# Designing an antibody Fv against a DUF1934 protein

The target is a DUF1934 domain-containing protein from unclassified Eubacteriales.

Target sequence: MVERAVKIEVKGTSDGQTIELKTTGKYIKKNESEYLEYLDDDNVRNYMKIEKDSIYLTKYTNPPTNMIFKEKEKHEFKYQTPCGSMDMSILTKELKVNQQGYDYDICIRYDMIVSEEIMEKELTILVR

Starting Fv, numbered sequentially along each chain: VH: QVQLQQPGAELVKPGASVKLSCKASGYNFTEYSHNWVKQRPGQGLEWIGNVYVRDGITNYNEKFKNKATLTVDTSSSTAYMQLSSLTSDDSAFYYCVRSKEFSDSYWGQGTLVTVSA VL: EIVMTQAAPSVPVTPGESVSISCRSSKSSLSFLIPAFYNWFLQRPGQSPQLLIYRATHRASGVPDRFSGSGSETAFTLRTSRVEAEDVGVYYCMQLRAQPITFGSGTKLELK

The two are predicted to dock like this:
């Protein structure tokens, strides 16, 4: 098992507006699997499993929220809102994971689907 | 028909405890979380916490962590909130609120707790 | 914890007027992965709160179409056109971004 501290920069766009988070986290490699652990902008622990063609993200709400990003796939999940659980879907339109040494450049373009509403989103995650 | 039945009033003495009930009907109790909200007369709303019935998981507002205990009884479809070490500051309406999705929020009529010597 | 501010404690109205009620959040509704949501409630005299608007802009079932919601980031507005007597009460905004759940202090809609 290999662990190291990393700098994480997240940039997101939604409805033409850009938001940015700079944080630190932990990179973990065990049994050929690679993970990131970090606190988001609500101080909630996130645990991300990074694969070439998919990302598995757990947001540690209580109970946890589990999300799957896999290119050209629609995955349902239960979003644990502050007051209850609601059903949502993620349709991942594009997922690019580029690794050079210990550095990652991740780009996810996806739709977040709530009931009949579609929210288009894009994320760029830089791990250094 | 969705119903959340709460007793209308409870009169209690300082230092005592009270257990408030919220009996659910007209929906599948285990599919919803149940939230509790405090409102002093003429005042605003404060979230106390919730219970995710299926998992038995509770979450508390830190402000109420040592005041309130949330439980459920799935056999009777009833949510409970116990308030301990009552003081006059605990005199308020207490609402139970079922929630599953943002658009699916239903409030009981509330229980007026009066703490009086 | 996220503070929800309703600057106006009351708004006097004449039946038939249009009115807007404002709410501001101490934290932006913009979020990276999962959208943050905001609701509006009306508490009529002697009643429990009733959901009016969910996810900032959507009317709850059975709510008249004279009610509408708008806003994003930190600023949210509830509008009601052609105010009726049944619309009097206290309007609360609520954030569903993070626990603890928090409400605005309320805006009382009063007849003149």
């Amino acid at each position: 098992m290999v662990e190291r501290a990393v700098k994480i920069e997240v940039k997101g766009t939604s409805d033409g507006q850009t938001i940015e988070l700079k944080t630190t986290g932990k990179y973990i490699k065990k049994n050929e699997s690679e993970y990131l652990e970090y606190l988001d902008d609500d101080n909630v622990r996130n645990y991300m499993k990074i694969e070439k063609d998919s990302i598995y993200l757990t947001k540690y709400t209580n109970p946890p929220t589990n999300m799957i990003f896999k290119e050209k796939e629609k995955h349902e999940f239960k979003y644990q809102t502050p007051c209850g659980s609601m059903d949502m879907s993620i349709l991942t339109k594009e997922l690019k994971v580029n690794q050079q040494g210990y550095d990652y450049d991740i780009c996810i373009r996806y739709d977040m689907i709530v009931s009949e509403e579609i929210m288009e989103k894009e994320l760029t995650i830089l791990v250094r | 028909q969705v119903q959340l039945q709460q007793p209308g009033a409870e009169l209690v003495k300082p230092g005592a405890s009270v257990k408030l009930s919220c009996k659910a009907s007209g929906y599948n109790f285990t599919e919803y979380s149940h939230n509790w909200v405090k409102q002093r007369p003429g005042q605003g709303l404060e979230w106390i916490g919730n219970v995710y019935v299926r998992d038995g998981i509770t979450n508390y507002n830190e402000k109420f962590k040592n005041k309130a205990t949330l439980t459920v009884d799935t056999s009777s479809s009833t949510a409970y909130m116990q308030l301990s070490s009552l003081t006059s500051d605990d005199s308020a309406f207490y609402y139970c609120v079922r929630s599953k999705e943002f658009s699916d929020s239903y409030w009981g009529q509330g229980t007026l707790v009066t703490v009086s010597a | 914890e996220i503070v929800m501010t309703q600057a106006a404690p009351s708004v006097p109205v004449t039946p038939g007027e249009s009115v807007s009620i404002s709410c501001r959040s101490s934290k932006s509704s913009l979020s990276f992965l999962i959208p943050a949501f905001y609701n509006w409630f009306l508490q009529r005299p002697g009643q429990s709160p009733q959901l009016l608007i969910y996810r900032a802009t959507h009317r709850a079932s059975g709510v008249p179409d004279r009610f509408s919601g708008s806003g994003s980031e930190t600023a949210f507005t509830l509008r009601t056109s052609r105010v009726e007597a049944e619309d009097v009460g206290v309007y609360y905004c609520m954030q569903l971004r993070a626990q603890p759940i928090t409400f605005g202090s309320g805006t009382k809609l009063e007849l003149k």

All structures and binding changes here are computed predictions, not laboratory measurements.

## Around target P82 and C83

What happens when heavy N35→Y, heavy T58→I and light I101→V come together?

Result: Predicted binding is weaker, so the starting design remains the current lead. Heavy Y35 still rests on target C83 but lacks asparagine's hydrogen bond to its backbone. The shorter light V101 keeps target P82 and loses C83, while heavy I58 makes no lasting contact. No swap can be blamed individually.

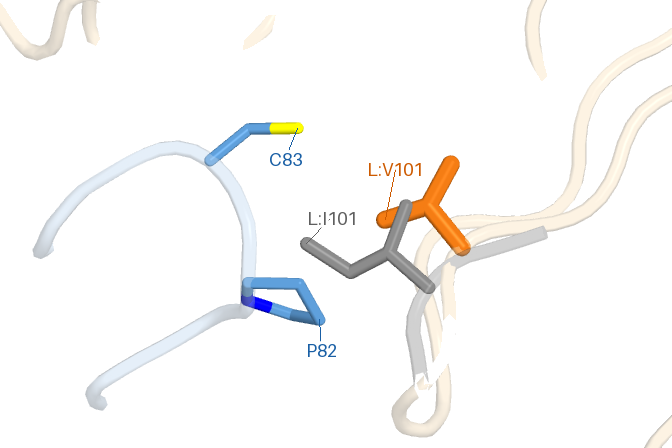
Light I101→V beside target P82 and C83, with the old side chain gray, the new one orange and target residues blue. Throughout, dashed lines are the polar contacts of just the one model drawn; the description keeps to bonds found in a majority of the models.

How does heavy Y52→S fare?

Result: It ranks worse than the current lead. Tyrosine lies against target P63 and G84 and hydrogen-bonds to the T81 backbone. Serine, apparently too short, holds none of these contacts.

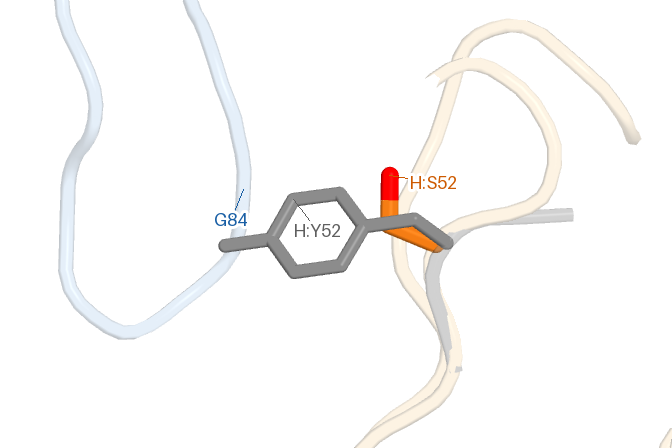
Heavy Y52→S near target G84, with the old binder overlaid on the new pose.

## Target D41 and D42

What does light R97→Y do?

Result: This candidate is expected to be a far weaker binder. Arginine forms salt bridges with target D41 and D42, whereas tyrosine makes a backbone hydrogen bond to target Y79. Removing the positive charge from this acidic loop is the likely cost.

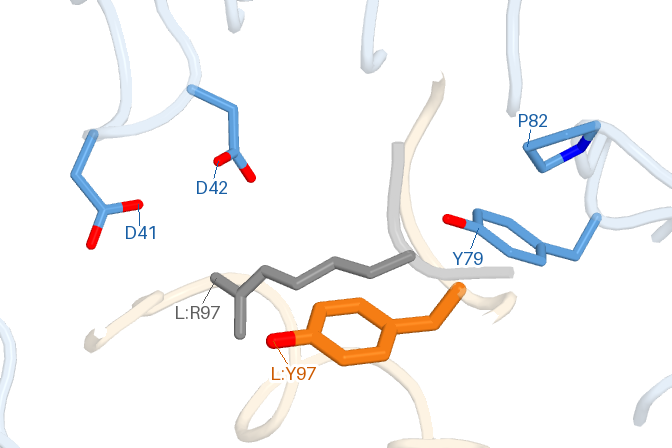
Light R97→Y with target D41, D42, Y79 and P82.

## Light CDR1 and the surrounding loops

What follows from combining heavy N35→D, heavy F102→Y and light P35→G?

Result: The combination scores far below the current lead. Heavy D35 loses the hydrogen bond to target C83, heavy Y102 keeps target M86 but leaves T81, and light G35 gives up target M88 and M119. Any of these losses could contribute.

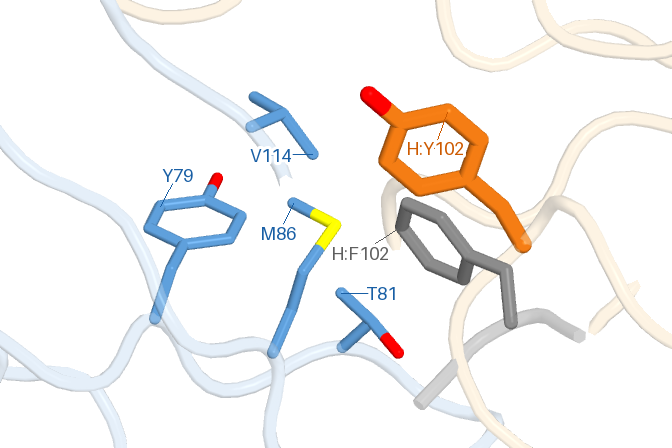
Heavy F102→Y among target Y79, T81, M86 and V114.

What about light P35→T alone?

Result: The swap is predicted to be tolerated, ranking about level, and is not kept. Threonine only grazes target S14 and K121, so proline's packing against target M88 and M119 seems dispensable in this case.

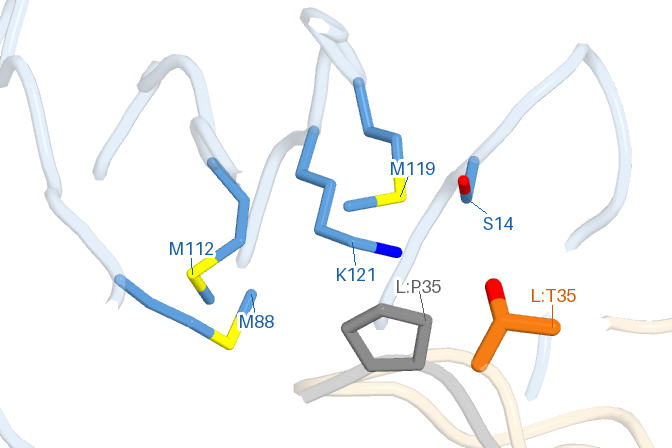
Light P35→T with target S14, M88, M112, M119 and K121.

How does light S31→T compare?

Result: It ranks better and becomes the current lead. Serine's backbone hydrogen bond to target K121 gives way to faint contact with target I19 and K121, which does not explain the gain. Branched threonine may help shape the loop.

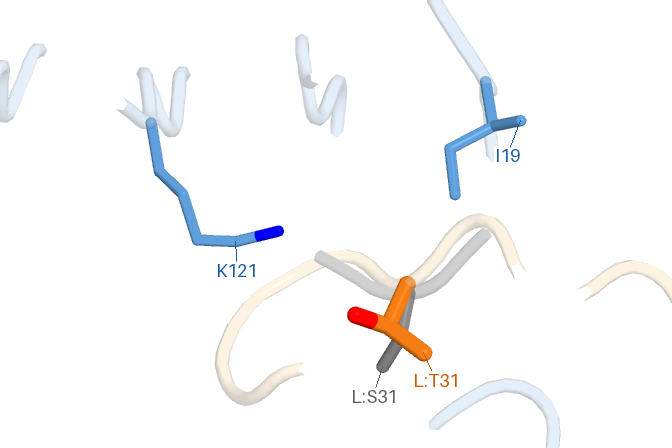
Light S31→T near target I19 and K121.

With light T31 in place, what does light I34→L do?

Result: Predicted binding is stronger, and the swap is carried forward. Leucine keeps target M67 and Y79 and exchanges M88 for F77. Next door, light P35 gains packing and a backbone hydrogen bond with target Y79. Moving the side chain's branch outward probably suits this hydrophobic patch.

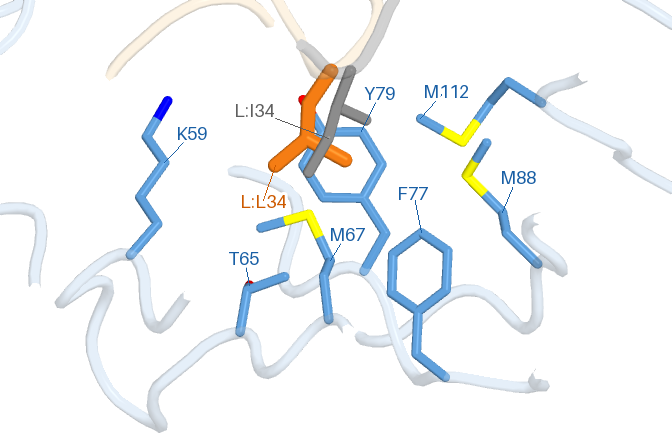
Light I34→L among target M67, F77, Y79 and M88.

What is the effect of light L30→F?

Result: The swap is predicted to be damaging. Phenylalanine meets target Q17 and I19 just as leucine does, but light E73 loses its hydrogen bond to Q17. The larger ring may disturb this edge, though the contacts leave the cause uncertain.

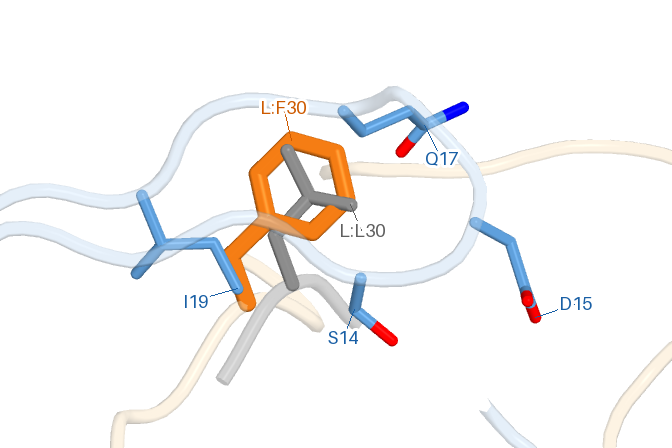
Light L30→F beside target S14, D15, Q17 and I19.

How do light T31→E, L33→I and F37→K fare together?

Result: They rank far worse than the current lead. Light E31 and K37 hydrogen-bond to target Y79, light I33 shifts from target L57 toward Y79 and M88, and light F37's contact with target M86 disappears. Heavy N35 also loses target C83. Placing charges near a hydrophobic surface may outweigh the new bonds, but no swap is tested alone.

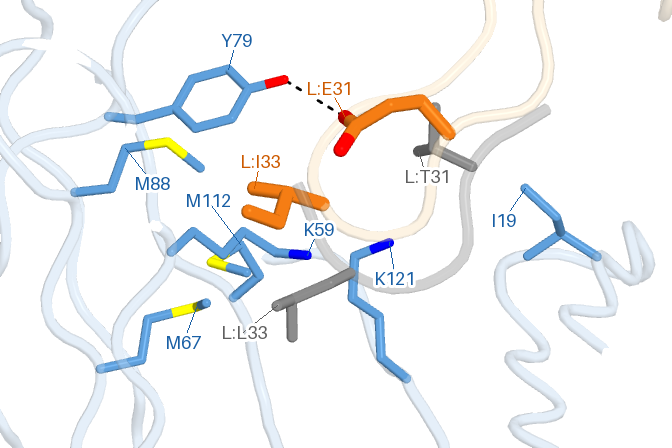
Light L33→I and T31→E with target I19, K59, M67, Y79, M88 and K121.

What comes of light F37→W, H58→K and P100→T?

Result: This candidate is expected to be a stronger binder and becomes the current lead, with all three swaps kept. Light W37 lies against target Y79 and V114 instead of M86. Light K58 loses histidine's hydrogen bond to target E117, and light position 100 has no persistent contact before or after. Heavy S33 and N35 now hydrogen-bond to the target P82 backbone, with heavy W47 against that proline. The broader tryptophan ring plausibly helps, but the credit cannot be divided.

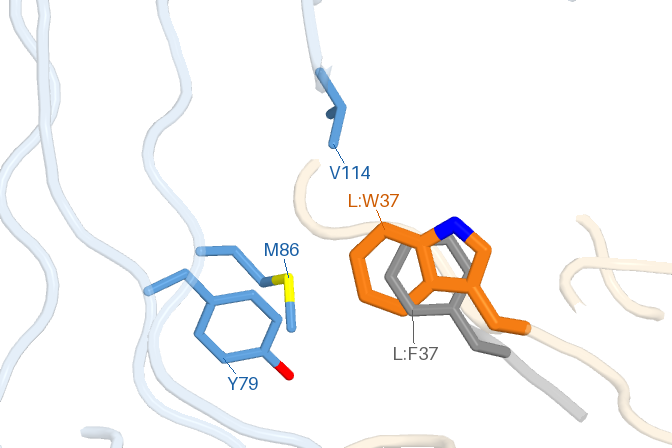
Light F37→W with target Y79, M86 and V114.

## Heavy CDR2, light CDR3 and light CDR1

What does heavy N50→S change?

Result: Predicted binding is about the same, and the current lead stands. Either side chain sits against target P82, suggesting that the amide is unnecessary here.

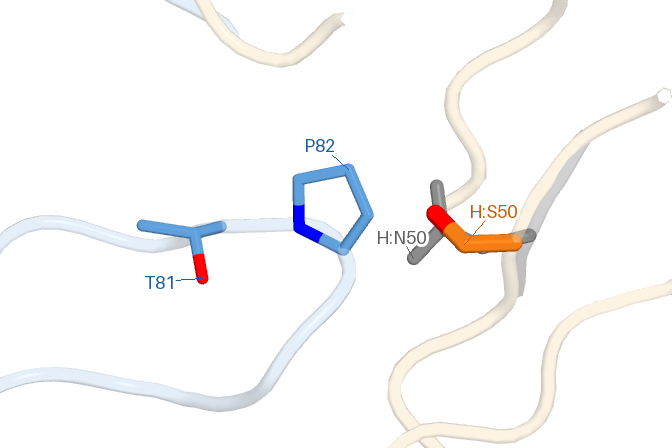
Heavy N50→S beside target T81 and P82.

Where does a candidate with light L30→N, L96→T and A98→G land?

Result: It scores below the current lead. Light N30 keeps target I19 but loses Q17, light T96 keeps target P82 but loses T81 and C83, and light G98 no longer rests on target D42. Thinner nonpolar packing is a plausible shared cause.

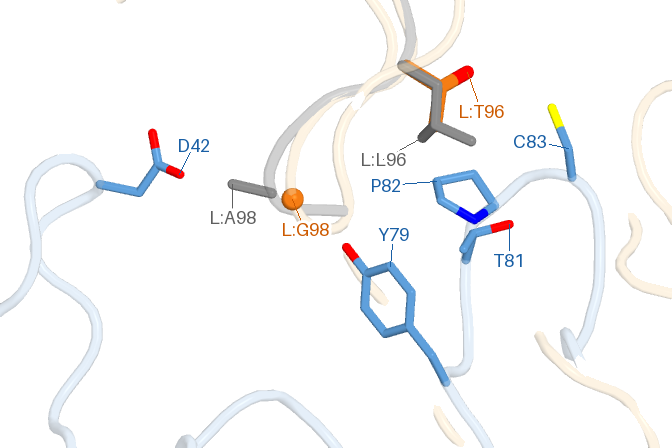
Light L96→T and A98→G with target D42, Y79, T81, P82 and C83.

What if heavy Y52→S comes with heavy I57→K and light L33→M?

Result: The set is predicted to be damaging. Heavy S52 loses tyrosine's contacts, now with target Q80, G84 and S85, and heavy K57 keeps target N62 but loses P63. Light M33 retains leucine's partners and adds target F69. The serine's earlier showing makes it a suspect, while the methionine's own effect remains unknown.

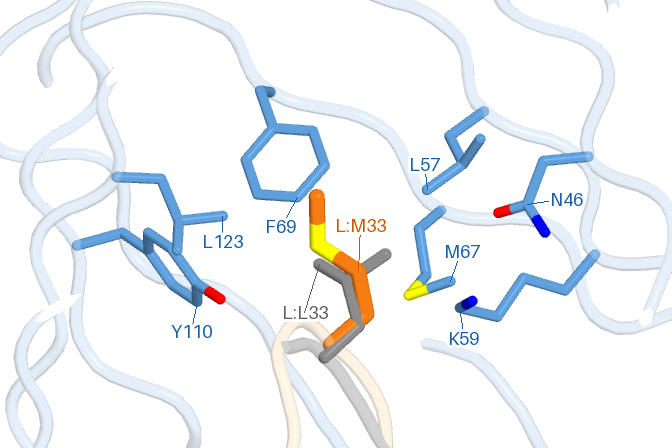
Light L33→M among target L57, K59, M67, F69 and L123.

How does light P35→A perform?

Result: It ranks worse and is not kept. Alanine loses target M88 and M119, and light L34 loses target T65. Threonine also gives up those methionines, yet is tolerated in the starting design, so that loss alone is no explanation. Loop shape or the intervening swaps may matter.

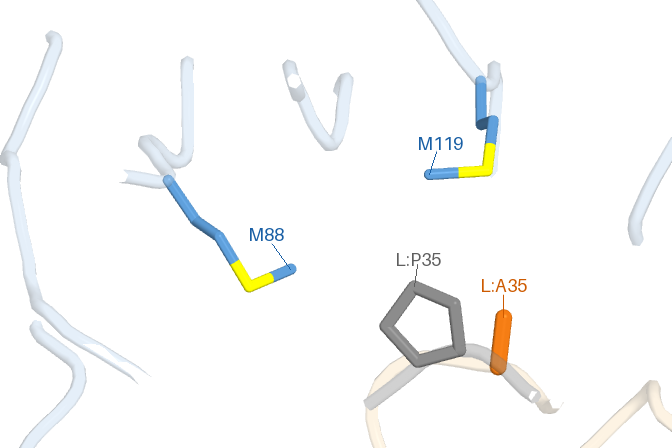
Light P35→A near target M88 and M119.

## The whole interface

The best design carries light S31→T, I34→L, F37→W, H58→K and P100→T. It is expected to be a far stronger binder than the start, and its interface is modelled with confidence.

Final sequence: VH: QVQLQQPGAELVKPGASVKLSCKASGYNFTEYSHNWVKQRPGQGLEWIGNVYVRDGITNYNEKFKNKATLTVDTSSSTAYMQLSSLTSDDSAFYYCVRSKEFSDSYWGQGTLVTVSA VL: EIVMTQAAPSVPVTPGESVSISCRSSKSSLTFLLPAWYNWFLQRPGQSPQLLIYRATKRASGVPDRFSGSGSETAFTLRTSRVEAEDVGVYYCMQLRAQTITFGSGTKLELK

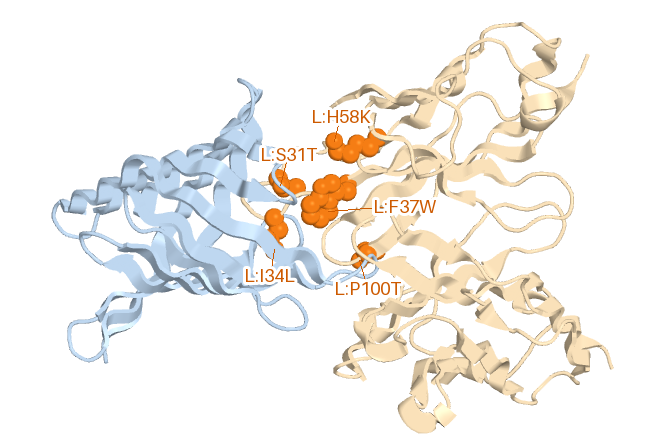
The final complex, with the target pale blue, the binder pale orange and side chains that differ from the start as orange spheres.

On the target's strands, the predictions favor a hydrophobic light CDR1. Light F32, never varied, nestles among target V10, I19, L21 and L123, while light L33 and L34 cover the area around target M67. Single swaps support leucine at light 30 and 34, threonine at light 31, and proline over alanine at light 35. Light W37 is supported only as part of a group.

At the target's loops, the predictions favor positively charged light R97 against target D41 and D42, and aromatic heavy Y52 beside target G84. Around target P82 and C83, the best design retains nonpolar light L96, light I101 and heavy F102, with heavy N35 bonding to the target backbone.

The predictions argue against trading light R97 for tyrosine, shrinking heavy Y52 to serine or enlarging light L30 to phenylalanine. Less certainly, since those swaps come in groups, they discourage charges at light 31 and 37 and smaller side chains at light 96 and 101.